Researcher: The target is a restriction endonuclease from Archangium: MSRIGRGWGSGGGAVYVDGLSCLVECKHWREPVDFSPIAKFKVRVDRRPPAALGLMFSVKGFTEPALREAYAQPLRNVLLWDGRDVSLAVRGGMRAALGAKWRKAVEEAQVDYELKAEDFP

The starting antibody Fv, with heavy (HC) and light (LC) chains each numbered sequentially, is: VH: QVQLVQSGAEVKKPGSSVKVSCKVSGGTELPRYLNWVRQAPGQGLEWMGRIDLLPRKTNYAQKFQGRVTITADESTSTAYMELSSLRSEDTAVYYCARAIRNYNLDIWGQGTMVTVSS VL: DIQMTQSPSSLSASVGDRVTITCQASQDIGFEVNWYQHKPGKAPNLLISDASNLQTGVPSRFSGSGSGTHFTFTISSLQPEDIATYYCQHGGKKDRLTFGQGTKLEIK

Predicted structure:
Amino acid sequence: MSRIGRGWGSGGGAVYVDGLSCLVECKHWREPVDFSPIAKFKVRVDRRPPAALGLMFSVKGFTEPALREAYAQPLRNVLLWDGRDVSLAVRGGMRAALGAKWRKAVEEAQVDYELKAEDFP
Amino acid sequence: QVQLVQSGAEVKKPGSSVKVSCKVSGGTELPRYLNWVRQAPGQGLEWMGRIDLLPRKTNYAQKFQGRVTITADESTSTAYMELSSLRSEDTAVYYCARAIRNYNLDIWGQGTMVTVSS
Amino acid sequence: DIQMTQSPSSLSASVGDRVTITCQASQDIGFEVNWYQHKPGKAPNLLISDASNLQTGVPSRFSGSGSGTHFTFTISSLQPEDIATYYCQHGGKKDRLTFGQGTKLEIK
Repeated sequence: MSRIGRGWGSGGGAVYVDGLSCLVECKHWREPVDFSPIAKFKVRVDRRPPAALGLMFSVKGFTEPALREAYAQPLRNVLLWDGRDVSLAVRGGMRAALGAKWRKAVEEAQVDYELKAEDFP
Repeated sequence: QVQLVQSGAEVKKPGSSVKVSCKVSGGTELPRYLNWVRQAPGQGLEWMGRIDLLPRKTNYAQKFQGRVTITADESTSTAYMELSSLRSEDTAVYYCARAIRNYNLDIWGQGTMVTVSS
Repeated sequence: DIQMTQSPSSLSASVGDRVTITCQASQDIGFEVNWYQHKPGKAPNLLISDASNLQTGVPSRFSGSGSGTHFTFTISSLQPEDIATYYCQHGGKKDRLTFGQGTKLEIK
């Protein structure tokens, strides 16, 4: 059983998913998340031992500068989720969703991999 | 408004290569996802490949693997598609297109006619 | 790769008719289908994303529906300017895109 904190409007917390320590930040803003919140969140993730995984959820997604900032970082331990990703994860299960997102981050350096129907059994 | 402006029509000999450009106007940056799609006379739309600029990665349709190269020059806001070992079957209109998520082709260039004839 | 099979390959209809085009995916793709209009001499135009989301500026006579493997594109009242070839497209399996073979629509 995993413990997954669901996002509130804006907020977050720490949870465990299959033993993986995750720091969660949820943005339910009217606009896409810009680069500054991502940079600040990454600092918080990087300060947690053992090495933690950051999950940032934004219903409206992320700006181009935000994505460039996320990819500019050498350690890609923050995964980015938009509203479409959330909808798929709610239907198909967060465990499968996180597995697909993390696999793409590790194998293909994609921190904002777009979930697809094929990612769920 | 972002617009994609492509290079002009070309006539090529079999066995040669063609490099079609796609320049962004109305903005300062290339879109994250740029795709190349062609249409031969009397045929349907055929996806050739794409470039993702974050991280920099290309994917090609299996049919074109080994013959197509998609590149981008962010300093000039221009993407390129090069198709080598041209054959008469490669006569087509070649389009570049922006994708919002990696599959919605919402903005298209005007197309570039490439004619391959001996 | 996903194969997208459109039906019919061509059709002829009168102004005002309801027109229906279908697209069959080779496996379950959820709602991951887009529809394009392609008129001779112009670039293709995205009409519908994610099976049913009408793009900005697209007339309301256009609609789409479906999920899984079977998808439908409908023009509720055909207009003369709707002469075009229509394509369904799946995007994203292994980061590769696939178009259906197209449906050529003619006006009687």

Modeller: All structures and outcomes here are computed predictions, and none has been measured.

Researcher: Is the antibody a worse binder after L to Y at HC position 30?

Modeller: No, it is predicted to bind about the same. The leucine, in CDR-H1, has no stable contact. Tyrosine lies against target E64 and R68, and its backbone hydrogen bonds to E64, while HC R101 loses its salt bridge to target D85. With no net benefit, leucine stays.

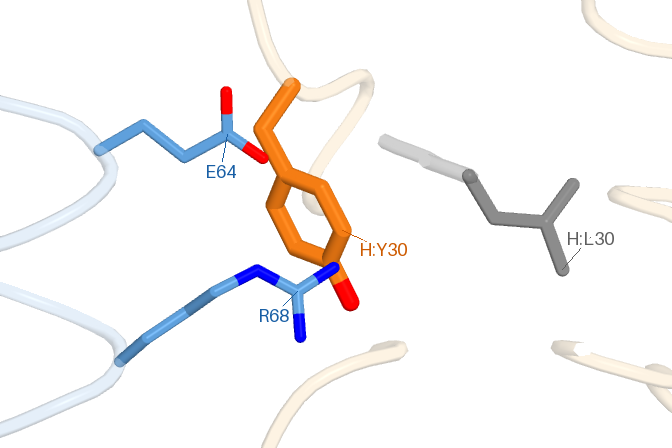
L to Y at HC position 30, old binder overlaid on the new pose, with the old side chain gray, the new one orange, and target E64 and R68 blue. The close-ups each come from a single predicted structure, whose polar contacts are dashed; the description keeps to bonds found in a majority of the models.

Researcher: Compare Y to N at HC position 33 with the starting design: which binds more tightly?

Modeller: Neither; the predictions look equivalent. Neither side chain holds a lasting contact from this CDR-H1 site, which may explain why the ring is dispensable here. HC P55 and HC N102 lose some packing, and the mutation is not kept.

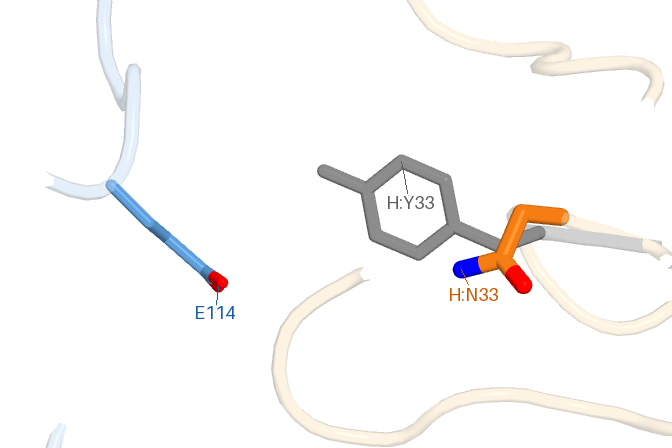
Y to N at HC position 33, with target E114.

Researcher: Is binding gained or reduced with K to Y at LC position 93?

Modeller: Gained, in the prediction. Both side chains rest against target E118 from CDR-L3, but the lysine makes no salt bridge there. With tyrosine, the backbone of neighbouring LC K94 gains a hydrogen bond to E118, so the ring may seat the loop better. HC K57 also comes near the like charge of target K104. This becomes the best design so far.

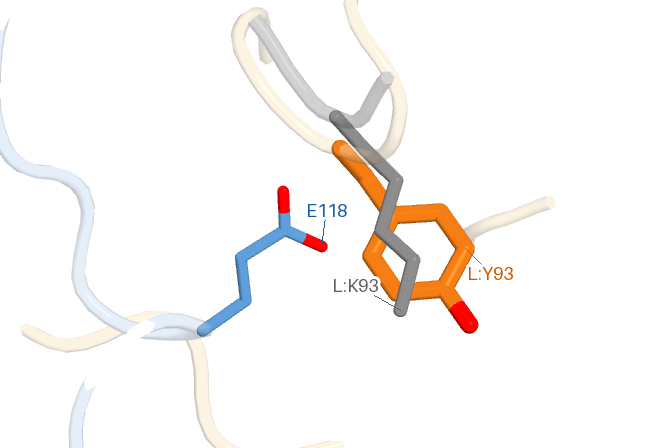
K to Y at LC position 93, with target E118.

Researcher: Does Y to F at HC position 103 reduce binding?

Modeller: No, modelled binding holds. Either ring in this CDR-H3 position lies against target K116, suggesting that the hydroxyl adds little. The design keeps tyrosine.

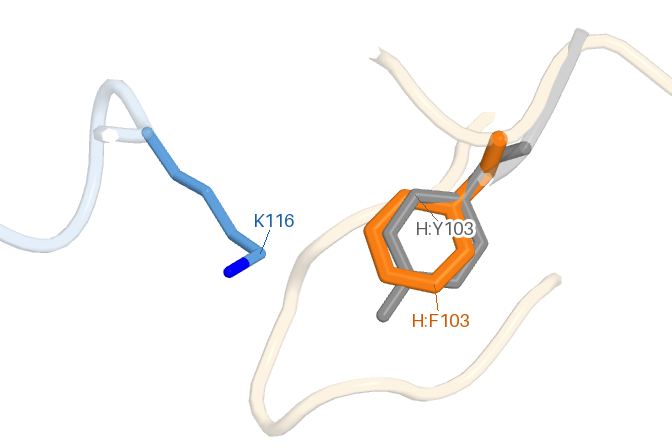
Y to F at HC position 103, with target K116.

Researcher: What is the expected effect of E to F at HC position 29?

Modeller: It is expected to diminish binding. The CDR-H1 glutamate forms a salt bridge with target R68, whereas phenylalanine leans on target E64. In this design, that packing apparently cannot replace the charge pair, even though LC E32 gains a salt bridge to target R84. Glutamate stays.

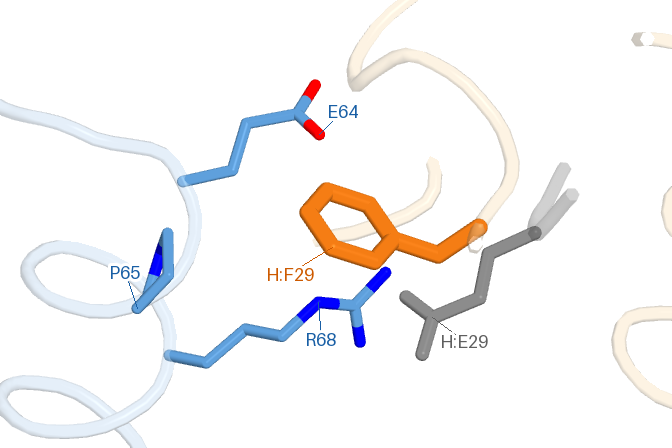
E to F at HC position 29, with target E64, P65 and R68.

Researcher: L to M at HC position 54: gain, loss, or wash?

Modeller: A predicted loss. From CDR-H2, leucine sits against the target helix at R68 and Y71. Methionine touches both and reaches L67 too, so the contacts alone do not explain the result. Its more flexible chain may cost more to hold in place. Leucine is retained.

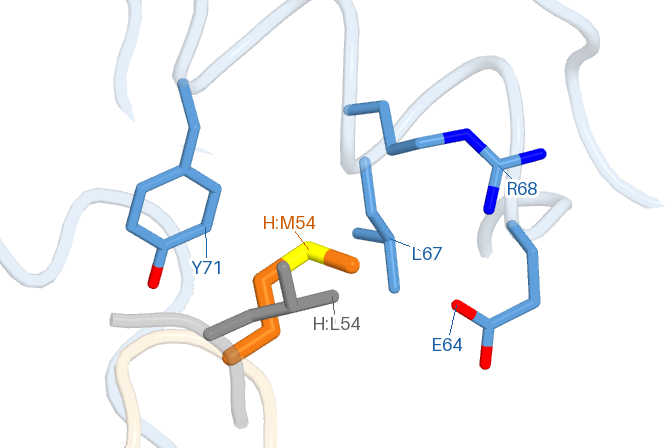
L to M at HC position 54, with target E64, L67, R68 and Y71.

Researcher: After R to Y at HC position 101, is the antibody worse than the best design so far?

Modeller: Yes, it is predicted to bind worse. This CDR-H3 arginine forms salt bridges with target D82, D85 and E114, despite having target R84 close by. Tyrosine only grazes E114. A neutral ring presumably leaves that acidic cluster short of a positive partner, and arginine stays.

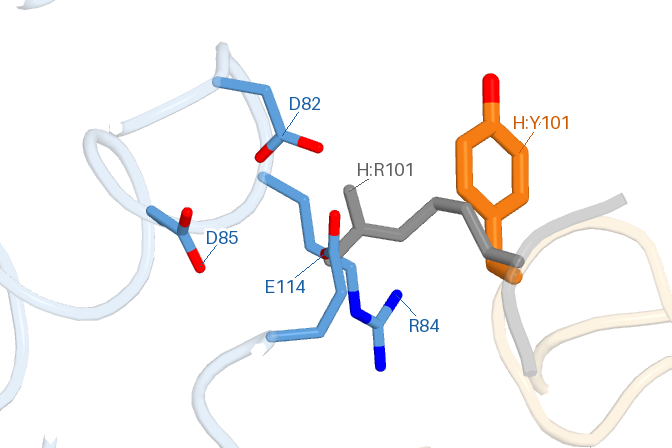
R to Y at HC position 101, with target D82, R84, D85 and E114.

Researcher: Which binds more tightly, the variant with R to G at HC position 32 or the best design so far?

Modeller: The best design so far, by a wide predicted margin. The CDR-H1 arginine pairs with target D112. Glycine removes that charge and may loosen the loop, but the variant cannot be placed reliably on the target, so its contacts are uncertain. The mutation is dropped.

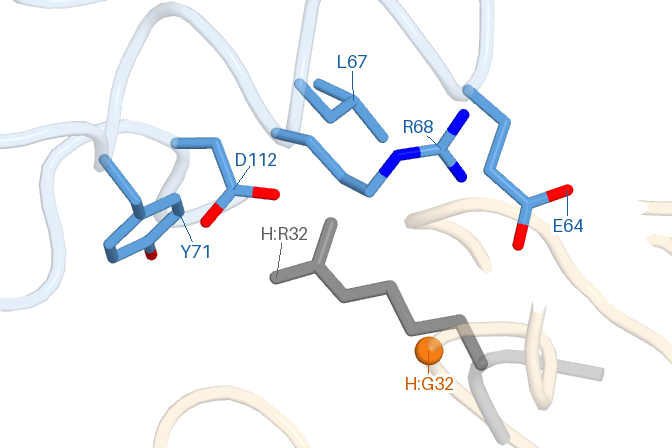
R to G at HC position 32, with target E64, L67, R68, Y71 and D112.

Researcher: Is binding gained or reduced with R to Y at HC position 32?

Modeller: Greatly reduced, as modelled. Tyrosine gives up the salt bridge with target D112 and finds no stable contact of its own. Since both a large ring and glycine fare so poorly, the likely need is for arginine's charge and reach, which the design keeps.

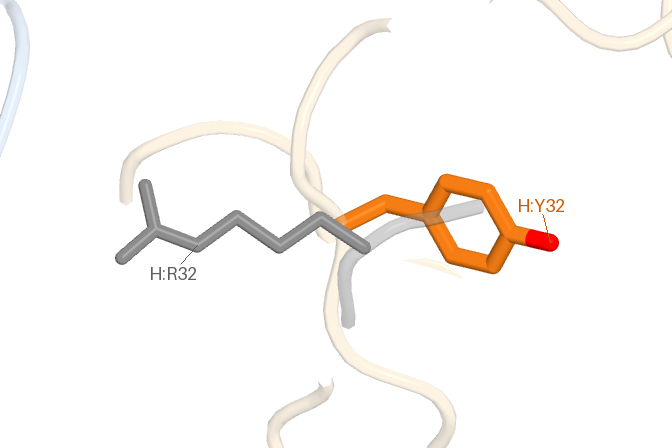
R to Y at HC position 32, old binder overlaid on the new pose, with no target residue near enough to draw.

Researcher: Does P to Y at HC position 55 reduce binding?

Modeller: No, predicted binding holds. The CDR-H2 proline touches target Y71 and Q110. Tyrosine preserves both contacts and adds a hydrogen bond to target D112. There seems to be room for a larger residue, but the extra bond brings no clear advantage, so proline remains.

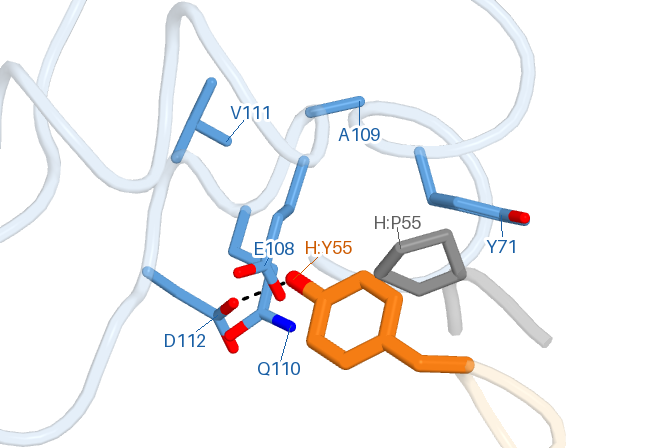
P to Y at HC position 55, with target Y71 and E108 through D112.

Researcher: What effect is expected from G to F at LC position 30?

Modeller: It is expected to enhance binding. The CDR-L1 glycine merely brushes target A117, while phenylalanine nestles among target L88, R91, G92, A117 and F120. Covering this largely nonpolar patch probably accounts for the gain. Elsewhere, HC Y33 and HC L54 add packing, and HC K57 loses its salt bridge to target E108. The mutation joins LC Y93 in the best design so far.

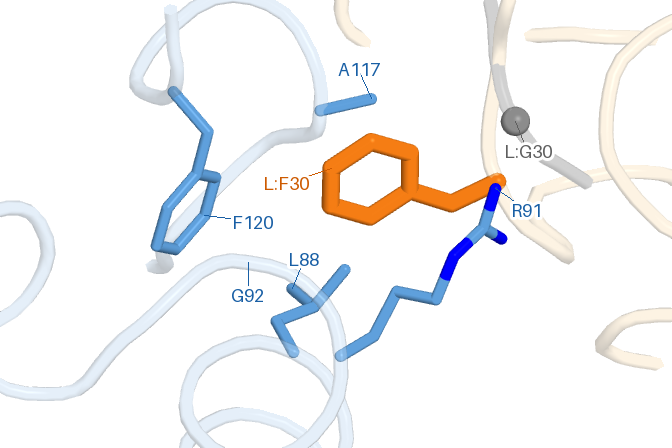
G to F at LC position 30, with target L88, R91, G92, A117 and F120.

Researcher: E to F at HC position 29, now on this design: gain, loss, or wash?

Modeller: A wash, by the prediction. The salt bridge with target R68 gives way to ring packing against target P65 and R68. The same mutation is unfavourable in the earlier step; perhaps the ring sits better here, or LC F30 makes the bridge less important. It is not carried forward.

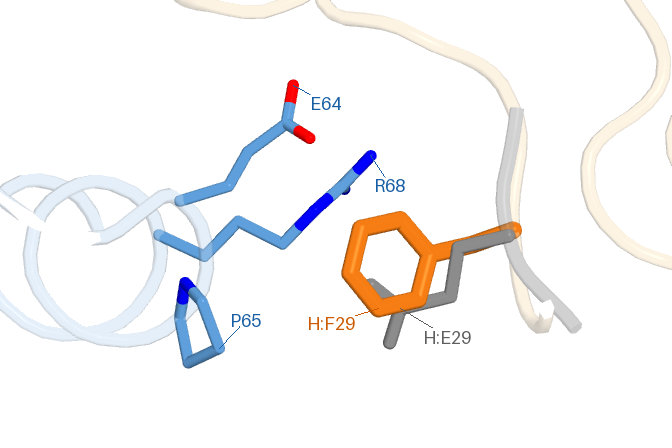
E to F at HC position 29, with target E64, P65 and R68.

Researcher: Is the antibody a worse binder after N to K at HC position 102?

Modeller: No, computed binding is about the same. The CDR-H3 asparagine touches target R84 and hydrogen bonds through its backbone to target E114. Lysine loses the first contact but keeps the second, which needs no particular side chain and may explain the tolerance. Asparagine stays.

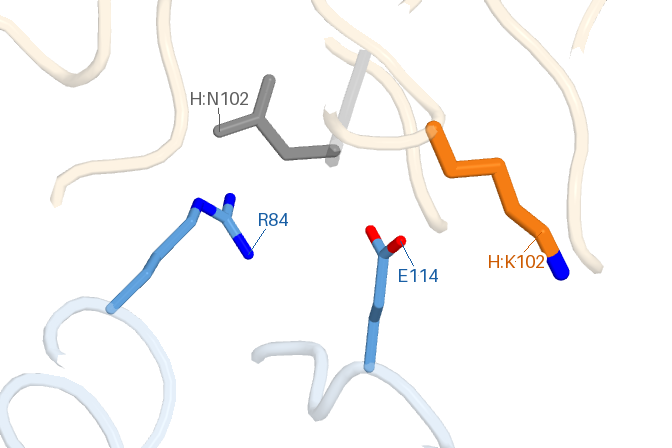
N to K at HC position 102, with target R84 and E114.

Researcher: Compare P to T at HC position 31 with the best design so far: which binds more tightly?

Modeller: Neither; they are modelled as equivalent. Neither residue engages the target consistently from this CDR-H1 position. HC E29 loses its salt bridge to target R68 while HC K57 regains one to target E108, shifts that may offset each other. Proline is kept.

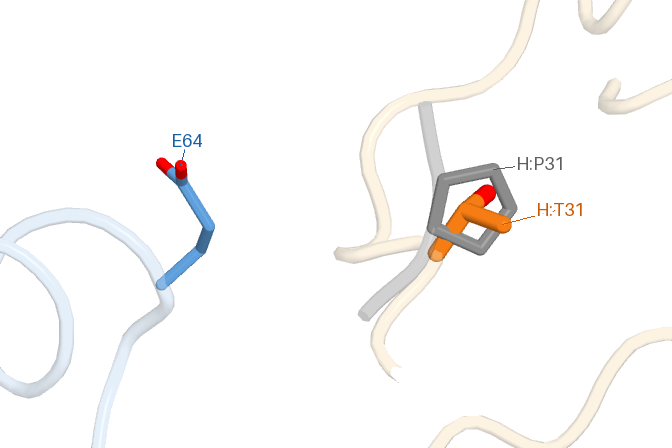
P to T at HC position 31, with target E64.

Researcher: Is binding gained or reduced with Y to F at LC position 93?

Modeller: Neither; it is predicted to be unchanged. Phenylalanine rests on target E118 as tyrosine does. This suggests that the earlier gain over lysine owes more to the ring than to its hydroxyl. Tyrosine remains.

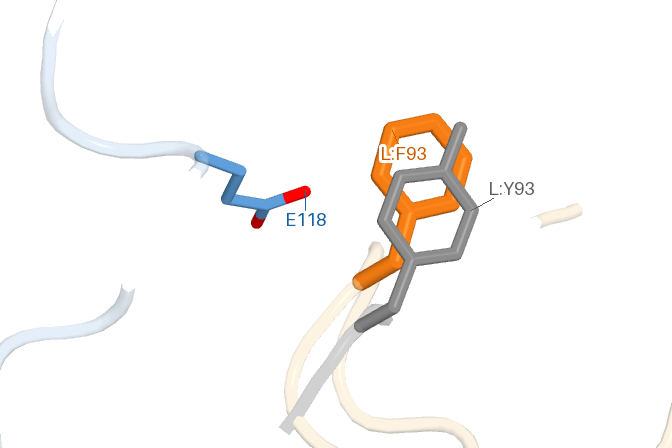
Y to F at LC position 93, with target E118.

Researcher: Does L to D at HC position 30 reduce binding?

Modeller: No, it holds in the prediction. Leucine only skims target E64 and R68. Aspartate sits against E64, bringing two negative charges together, and HC E29 loses its bridge to R68. These contacts do not explain the lack of a penalty. Leucine stays.

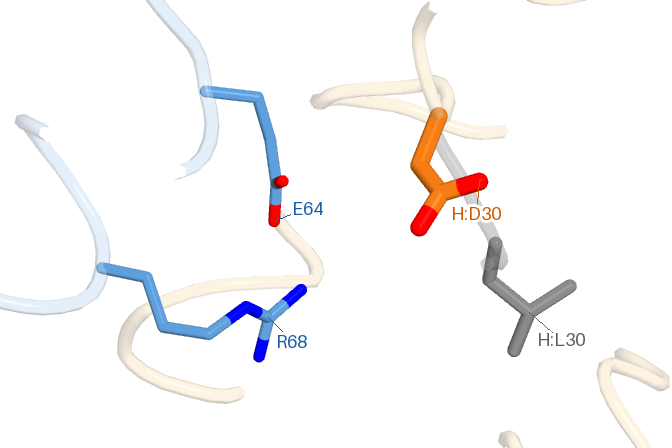
L to D at HC position 30, old binder overlaid on the new pose, with target E64 and R68.

Researcher: What is the expected effect of D to K at LC position 50?

Modeller: It is expected to diminish binding. The CDR-L2 aspartate lies against target R84 and forms a salt bridge with it, whereas lysine makes only glancing contact with target R84 and S87. LC E32 also loses its hydrogen bond to the backbone of target A117. Reversing the charge probably unsettles the network around R84, and aspartate is retained.

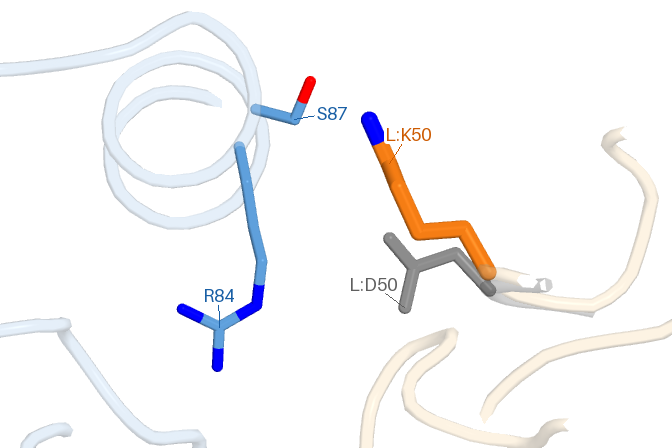
D to K at LC position 50, with target R84 and S87.

Researcher: Which design is best overall?

Modeller: The one carrying K to Y at LC position 93 and G to F at LC position 30. It is predicted to bind far better than the starting design, with a confidently modelled interface. Its sequence is: VH: QVQLVQSGAEVKKPGSSVKVSCKVSGGTELPRYLNWVRQAPGQGLEWMGRIDLLPRKTNYAQKFQGRVTITADESTSTAYMELSSLRSEDTAVYYCARAIRNYNLDIWGQGTMVTVSS VL: DIQMTQSPSSLSASVGDRVTITCQASQDIFFEVNWYQHKPGKAPNLLISDASNLQTGVPSRFSGSGSGTHFTFTISSLQPEDIATYYCQHGGYKDRLTFGQGTKLEIK

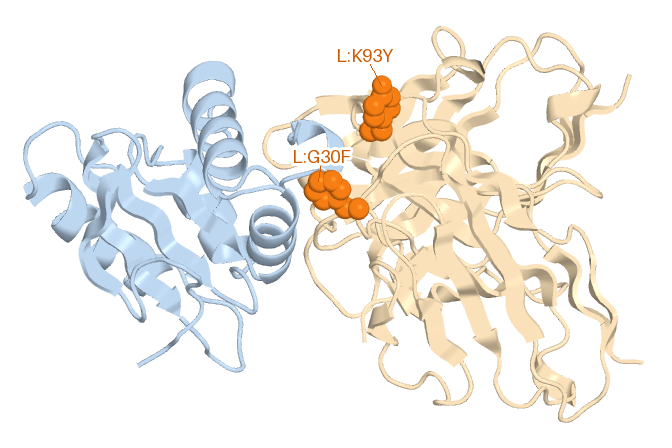
The whole final complex, with the target pale blue, the binder pale orange, and the mutated side chains LC F30 and LC Y93 as orange spheres.

Researcher: What does this target want from a binder?

Modeller: The predictions favor matched charges at three positions: arginine at HC 32 facing target D112, arginine at HC 101 among target D82, D85, D112 and E114, and an acidic residue at LC 50 facing target R84. Around these, they favor an aromatic ring at LC 30 on the patch around target L88 and F120, either tyrosine or phenylalanine at LC 93 against target E118, and leucine over methionine at HC 54 against the target helix bearing R68 and Y71.

They argue against removing either arginine, especially HC R32, or putting a positive charge at LC 50. Glutamate is the safer choice at HC 29, though its value depends on the rest of the design. HC positions 30, 31, 33, 55, 102 and 103 accept the mutations tried without benefit, so an added contact does not by itself mean tighter predicted binding.